# Fitting a minibinder to a helical face of a DUF4142 protein

How does a small protein hold on to a surface that is partly greasy and partly charged? Nonpolar groups gain from being buried, while charged groups pay for losing water unless they find a partner. Our target, a DUF4142 domain-containing protein from Sphingomonadaceae, poses this problem with helices that mix alanine, proline and threonine with lysine and arginine.

Here is the target: MISTSARLLCLLSFGLAGSAFAQSPSNPPPPTPASTGAAMPYLQIAGESDVYEVTSSQIAVQRSQNPRVRAFASMLIDHHTKTTNVTLTQAKAAGLVPPPAVLGQGTRAQIDQLYAASPADFDRIYIAQQIPAHEQALAVQTAYAQTGDKAPLRTAATGAIPIIKQHLEHARSLKSGL

And here is the starting minibinder, 72 residues long: MVKEFFEGIIKRLKQNEEELKKDPDLAKEVKEAVFELLKFELSLYPPEELDIEEIEKGVEEIMKIFEKIFKR

Predicted complex (target, then binder):
Amino acid sequence: MISTSARLLCLLSFGLAGSAFAQSPSNPPPPTPASTGAAMPYLQIAGESDVYEVTSSQIAVQRSQNPRVRAFASMLIDHHTKTTNVTLTQAKAAGLVPPPAVLGQGTRAQIDQLYAASPADFDRIYIAQQIPAHEQALAVQTAYAQTGDKAPLRTAATGAIPIIKQHLEHARSLKSGL
Amino acid sequence: MVKEFFEGIIKRLKQNEEELKKDPDLAKEVKEAVFELLKFELSLYPPEELDIEEIEKGVEEIMKIFEKIFKR
């Protein structure tokens, strides 16, 4: 039987944004790093982050009119695909079946925002999403690297940290040029 | 930075050494991941920014840790 992972990715519904908080459409609250000791919550958070990064960056490659933003987006697709693969091999080595990587309500709202953006606003919205997304990813990976319960996943998290830092610096540099 | 990568990875491998000694198949997978991550880290920088002596020293240190893990 074929894995249901592709079905699960397609089953994410457009739910109404249920948040009553005064949160900006371009800046949903970051996921908490508090679940850092357990591998399965970590894999779910990291997987959602990677699906968001690849999906949002695929949109940016198609929609951005700025070659520097498109190059950054292409780099993110390549890099997050590679770090996802390392994380998945280490989860398997730890005896785990990784949860399906799916968008949540907040990351889906961010994707919807990218589709809805005017061409003139696209790059600002995309980069404005990328900065806090990478700040949260850095916090999650740092916490799991320190206190995570599976040695191979601590190794994957540790290796991802400098890569995420470079992405974040690049995004901040692009923001200053917009 | 490449230095930060080596410091972080070496620290984690030393912390995990006893666990990895107990499971050689896991240790093999971790070793492969470490070198895949290293290749990726190096690709982030133009070649003129890379300190070859630092890289060689870092690789040697990582290999010594895995030698200890796989010993006997």
């Amino acid at each position: 039987m074929i894995s249901t992972s592709a079905r699960l990715l397609c089953l994410l519904s457009f739910g109404l944004a249920g948040s009553a908080f005064a949160q900006s459409p371009s800046n949903p609250p970051p996921p908490t790093p508090a679940s850092t000791g357990a591998a399965m919550p970590y894999l779910q958070i990291a997987g959602e982050s990677d699906v968001y990064e690849v999906t949002s960056s695929q949109i940016a490659v198609q929609r951005s009119q700025n070659p520097r933003v498109r190059a950054f987006a292409s780099m993110l697709i390549d890099h997050h695909t590679k770090t996802t693969n390392v994380t998945l091999t280490q989860a398997k080595a730890a005896g785990l079946v990784p949860p399906p990587a799916v968008l949540g309500q907040g990351t889906r709202a961010q994707i919807d925002q990218l589709y809805a953006a005017s061409p003139a606003d696209f790059d600002r919205i995309y980069i404005a999403q990328q900065i806090p997304a990478h700040e949260q990813a850095l916090a999650v990976q740092t916490a799991y690297a320190q206190t995570g319960d599976k040695a191979p996943l601590r190794t994957a998290a540790t290796g991802a940290i400098p890569i995420i830092k470079q992405h974040l610096e690049h995004a901040r540099s692009l923001k200053s040029g917009l | 930075m490449v230095k930060e990568f080596f410091e972080g990875i070496i620290k984690r491998l030393k912390q995990n050494e006893e666990e990895l000694k107990k499971d050689p198949d896991l240790a093999k997978e971790v070793k492969e991941a470490v070198f895949e991550l290293l290749k990726f880290e190096l690709s982030l920088y133009p070649p003129e920014e890379l300190d070859i002596e630092e890289i060689e020293k870092g690789v040697e240190e990582i290999m010594k840790i895995f030698e200890k893990i796989f010993k006997r």

Every structure and binding effect we discuss is computed rather than measured. Each design is made from the best so far, which we call the template, and compared with it.

## The beginning of helix 1

We start with Glu4Arg, which is predicted to diminish binding. In the template, the binder's Glu4 lies against the target's Lys165 and forms a salt bridge with it. Arginine would put positive charge beside positive charge, a plausible reason why this design cannot be placed reliably on the target.

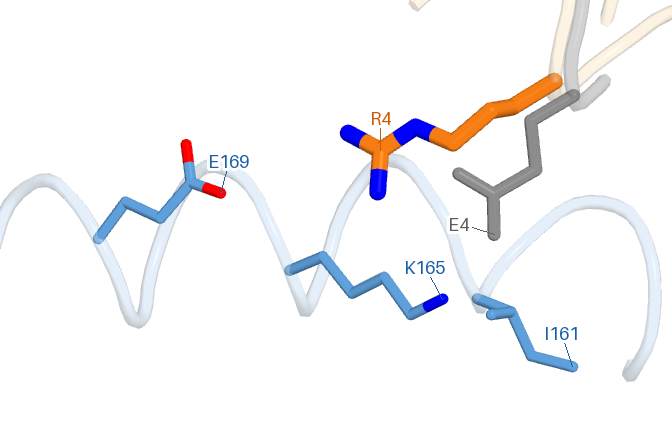
Glu4Arg, with the old side chain in gray, the new one in orange, and target residues Ile161, Lys165 and Glu169 in blue. Only one of the repeated predictions is pictured each time, with dashes for its possible hydrogen bonds; a bond that most other predictions lack is treated as absent in the text.

The pair Glu4Arg/Gln15Glu is also expected to hurt. The binder's Gln15 has no lasting contact with the target, and an acid there does not rescue the charge reversal at position 4. The binding geometry is again uncertain, and we keep the starting template.

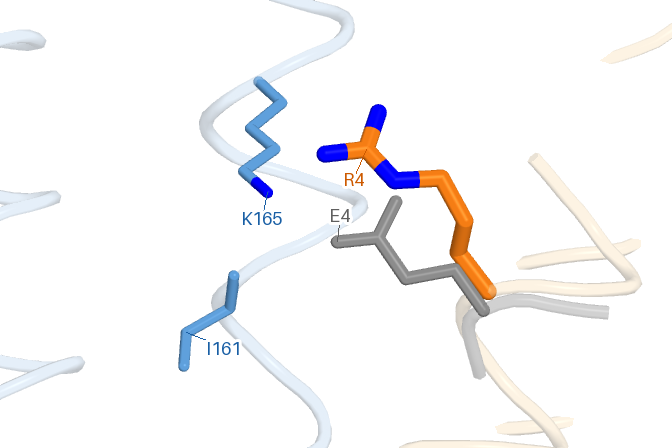
Glu4Arg from the paired design, with target residues Ile161 and Lys165.

## The later turns of helix 2

Phe40Glu is predicted to be damaging. The binder's phenylalanine rests among the target's His79, Lys82, Thr83 and Ile163. Glutamate gives no dependable bound arrangement. We can infer that the nearby lysine does not make up for replacing a nonpolar ring with a charge.

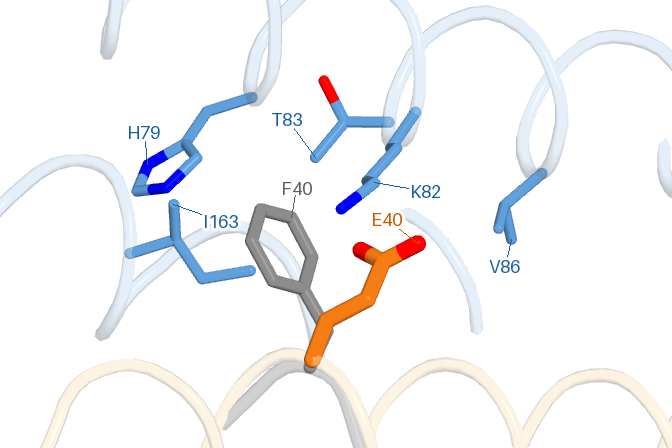
Phe40Glu, overlaid on the template's pose, with target residues His79, Lys82, Thr83, Val86 and Ile163.

## Along helix 1

Glu19Gln is expected to hurt binding. The binder's Glu19 only grazes the target's Ala151, and the variant's placement is uncertain, so the contacts do not explain this. Since glutamine is similar in size, the lost charge is a reasonable suspect.

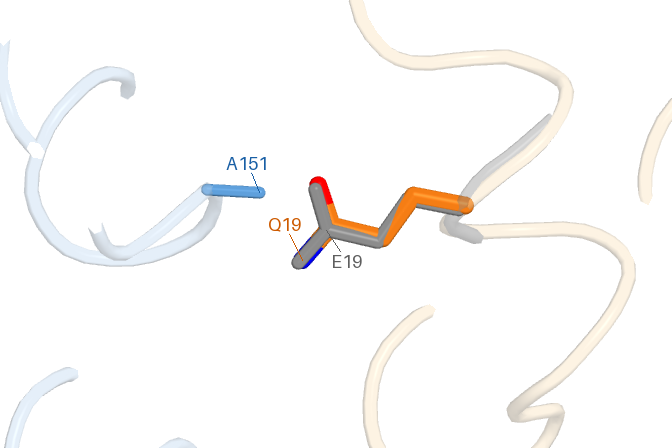
Glu19Gln, overlaid on the template's pose, beside the target's Ala151.

Gln15Asn is predicted to be tolerated, with essentially no change. Neither amide engages the target steadily. A hydrogen bond from the binder's Arg12 to the target's Thr158 disappears without evident cost, and the template keeps its glutamine.

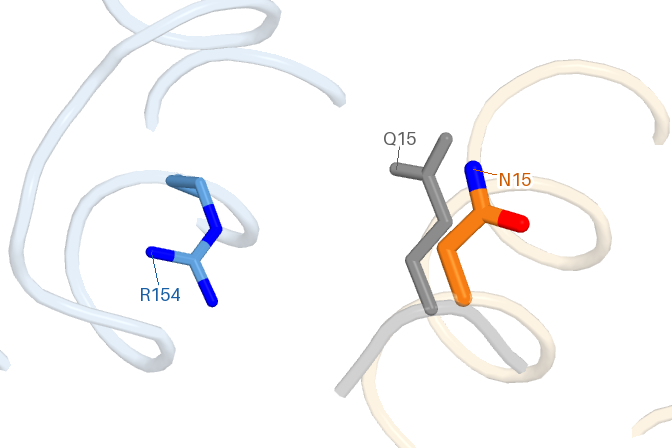
Gln15Asn, shown with the target's Arg154.

With Glu19Phe, binding is predicted to diminish. A ring might in principle extend the glutamate's faint contact with the target's Ala151, but no trustworthy complex emerges. Like glutamine, phenylalanine removes the negative charge, which may be what matters.

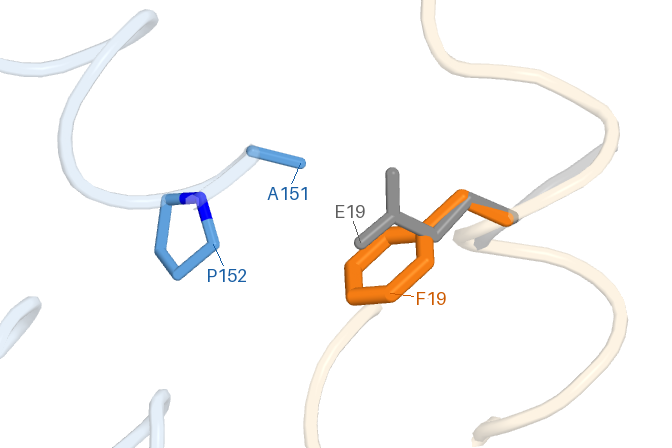
Glu19Phe, overlaid on the template's pose, with target residues Ala151 and Pro152.

Ile9Met is predicted to boost binding greatly. Isoleucine touches the target's Thr158, while methionine keeps that contact and also reaches Thr155. Its longer, unbranched chain probably fits more closely against these threonines, whose methyl groups offer nonpolar surface. This design becomes the template.

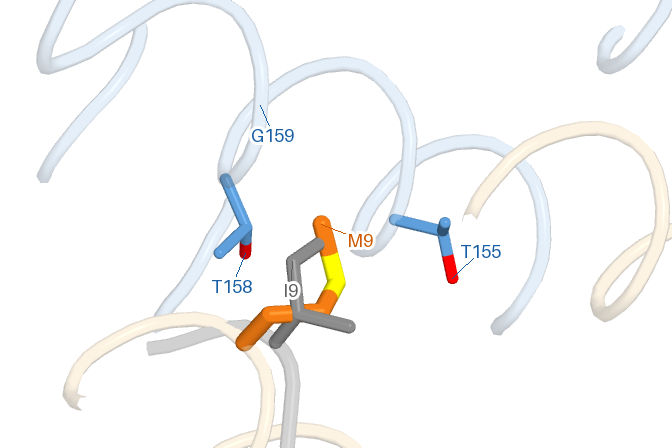
Ile9Met, with target residues Thr155, Thr158 and Gly159.

## The nonpolar face of helix 2

Phe40Asp is predicted to be severely damaging. It removes the ring that meets the target's His79, Lys82, Thr83 and Ile163, and leaves the binder without a convincing position. As with glutamate, the likely problem is the cost of taking a carboxylate out of water and pressing it against this patch.

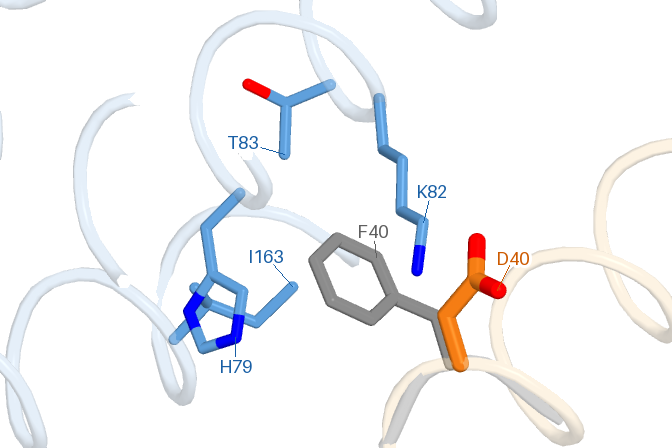
Phe40Asp, overlaid on the template's pose, with target residues His79, Lys82, Thr83 and Ile163.

Leu26Ile/Phe40Leu is predicted to be advantageous. At position 26, isoleucine stays against the target's Pro152 but gives up Ala93. At position 40, leucine keeps His79, Lys82 and Ile163 but gives up Thr83. Both side chains remain hydrophobic, but these lost contacts do not explain the gain, and we cannot credit either substitution alone. Both enter the template alongside Met9.

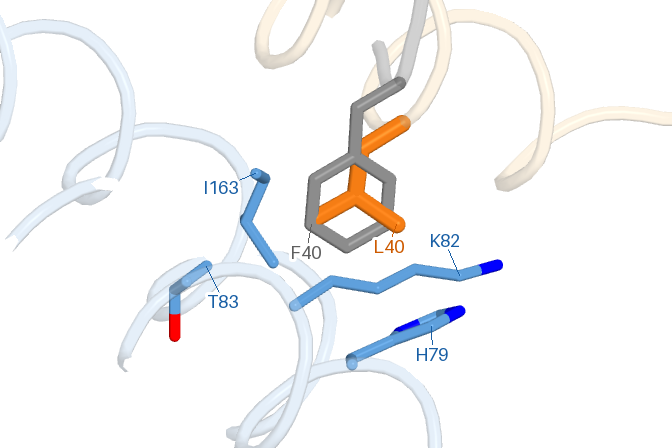
Phe40Leu, with target residues His79, Lys82, Thr83 and Ile163.

Next comes Glu36Lys/Leu44Tyr, which is expected to hurt badly. In the template, Glu36 just brushes the target's Val86, and Leu44 nestles against its Ile163 and Gln166. The variant has no reliable bound structure. Tyrosine may be too bulky, or the added positive charge may suit this basic surface poorly, and we cannot separate the two.

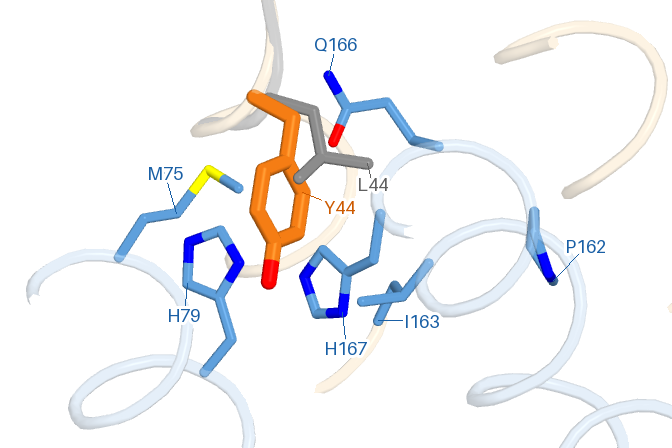
Leu44Tyr, overlaid on the template's pose, with target residues including His79, Ile163 and Gln166.

## Around the target's Ala151

Arg12Tyr/Ile26Leu is predicted to diminish binding. The binder's Arg12 hydrogen-bonds to the backbone of the target's Ala145 and lies along Ala145, Gln146 and Thr158. Tyrosine instead leans on Arg154 and Thr155, with hydrogen bonds to Thr155 and the Ala151 backbone. Meanwhile, the binder's Leu26 regains the target's Ala93, and its Glu19 loses Ala151. The cost could come from losing arginine, from undoing the isoleucine, or from both.

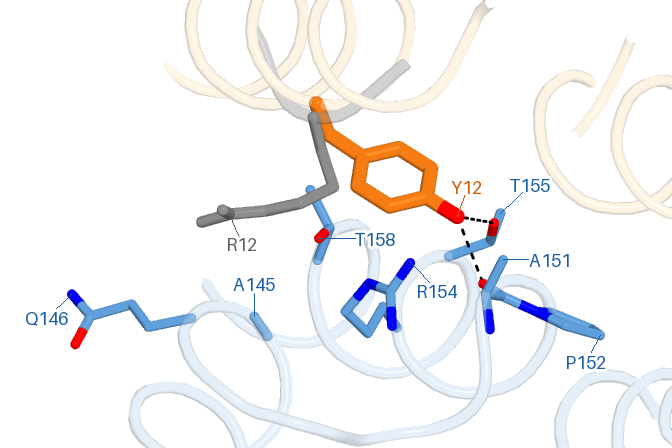
Arg12Tyr, with target residues including Ala145, Ala151, Arg154, Thr155 and Thr158.

Glu19Tyr is predicted to be damaging. In the current template, Glu19 sits against the target's Ala151 and forms a salt bridge with its Arg154. Tyrosine preserves only the alanine contact. Glutamine, phenylalanine and tyrosine all fare worse than glutamate, which suggests that negative charge is valuable here.

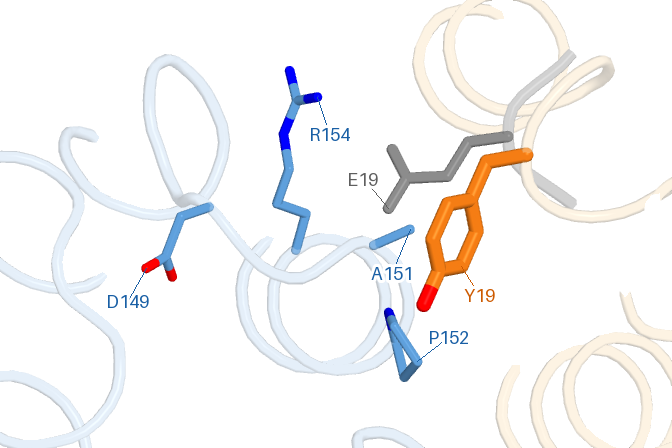
Glu19Tyr, with target residues Asp149, Ala151, Pro152 and Arg154.

## Helix 2 and the target's glutamines

Ala33Gln/Leu44Thr is expected to hurt. Alanine touches the target's Gln90, and glutamine extends that to Val86 and Thr89. Threonine at position 44 trades the target's Ile163 for His79 and hydrogen-bonds to Gln166, as the binder's Glu41 and Tyr45 now do too. Why might extra contacts fail to pay? Hydrogen bonds often just replace bonds to water, so they may not offset lost nonpolar packing, though either substitution could be responsible.

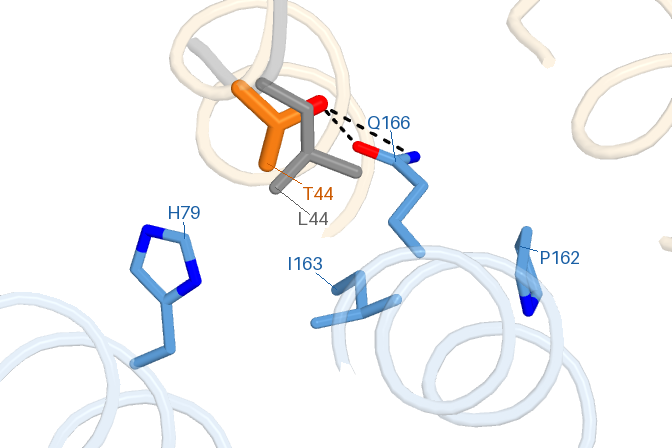
Leu44Thr, with target residues His79, Pro162, Ile163 and Gln166.

## The target's Arg154 and the middle of the interface

Asn16Asp is expected to help binding. The binder's asparagine touches the target's Ala151 and hydrogen-bonds to Arg154. Aspartate gives up the alanine contact and forms a salt bridge with that arginine. The binder's Arg12 now also lies against Arg154, and the new acid may ease this meeting of like charges. Asp16 joins the template.

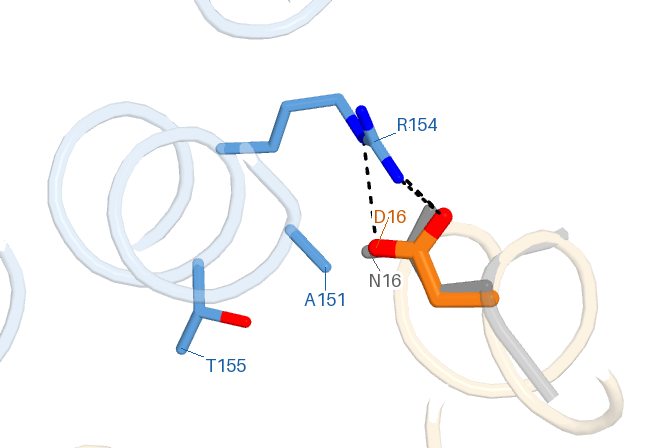
Asn16Asp, with target residues Ala151, Arg154 and Thr155.

Asp16Thr/Leu37Phe is predicted to diminish binding. Threonine loses the salt bridge and scarcely reaches the target's Ala151 and Arg154. Where Leu37 meets the target's Val86 and Gly159, phenylalanine also covers Thr83, Ala156, Ala160 and Ile163, but the binder's Phe5 loses touch with Gly159. The missing charge, crowding by the ring, or both could account for the result.

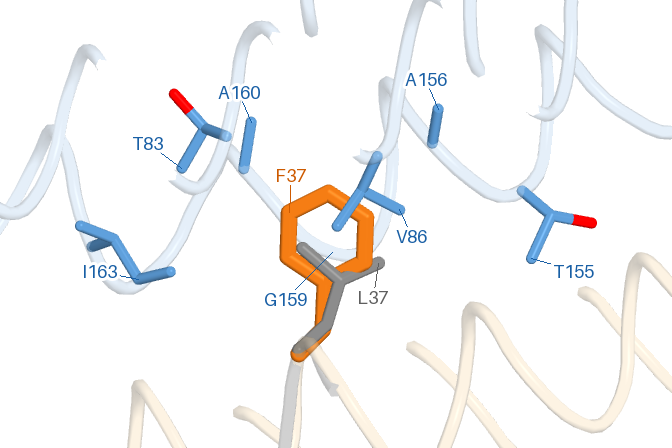
Leu37Phe, with target residues including Thr83, Val86, Ala156, Gly159 and Ile163.

## The rim beside the target's His79

Ser43Asp is predicted to be tolerated, leaving binding about the same. Serine makes only glancing contact with the target's His79. Aspartate hydrogen-bonds to it but also approaches the target's Asp78, so attraction and repulsion may roughly cancel. The template retains serine.

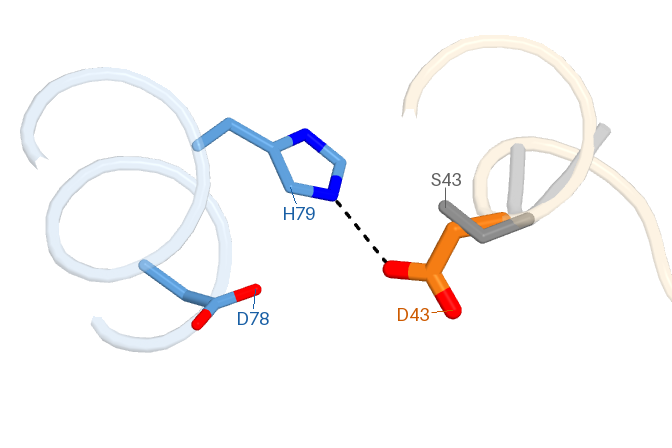
Ser43Asp, with target residues Asp78 and His79.

## The whole interface

The best design overall carries Ile9Met/Asn16Asp/Leu26Ile/Phe40Leu. It is predicted to bind far better than the starting minibinder, and its interface is modelled with confidence.

Here is its sequence: MVKEFFEGMIKRLKQDEEELKKDPDIAKEVKEAVFELLKLELSLYPPEELDIEEIEKGVEEIMKIFEKIFKR

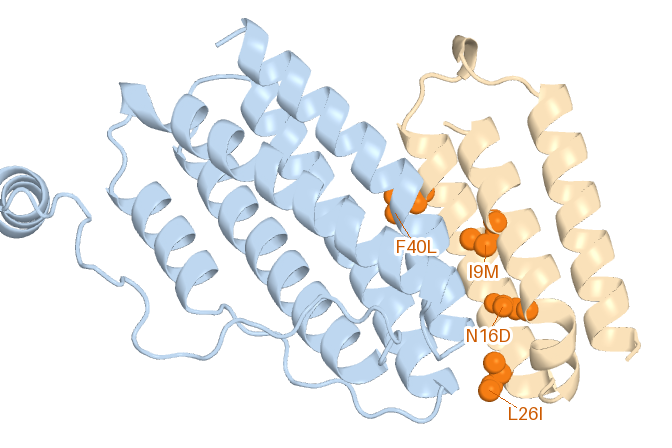
The final complex, with the target in pale blue, the binder in pale orange, and side chains that differ from the start as orange spheres.

So what does this target want from a binder? On helix 1, the predictions favor acids facing the target's basic residues: Glu4 for Lys165, and Asp16 and Glu19 for Arg154. Between them, they favor a flexible, nonpolar methionine at position 9 against the target's Thr155 and Thr158. The best design also retains Phe5 over the target's Gly159 and Pro162, and Arg12 at the backbone of its Ala145.

On helix 2, the predictions favor an aliphatic face made of Ile26, Val30, Ala33, Leu37, Leu40 and Leu44. That advice is less precise, because Val30 is never varied and most of the others change only in pairs. Binder positions 15 and 43 appear to allow some freedom.

The predictions argue against a positive charge at position 4, an acid at position 40, and removing the acid at position 19. They also counsel caution with bulkier or more polar residues along the aliphatic face, where designs with more contacts can still be expected to bind less well.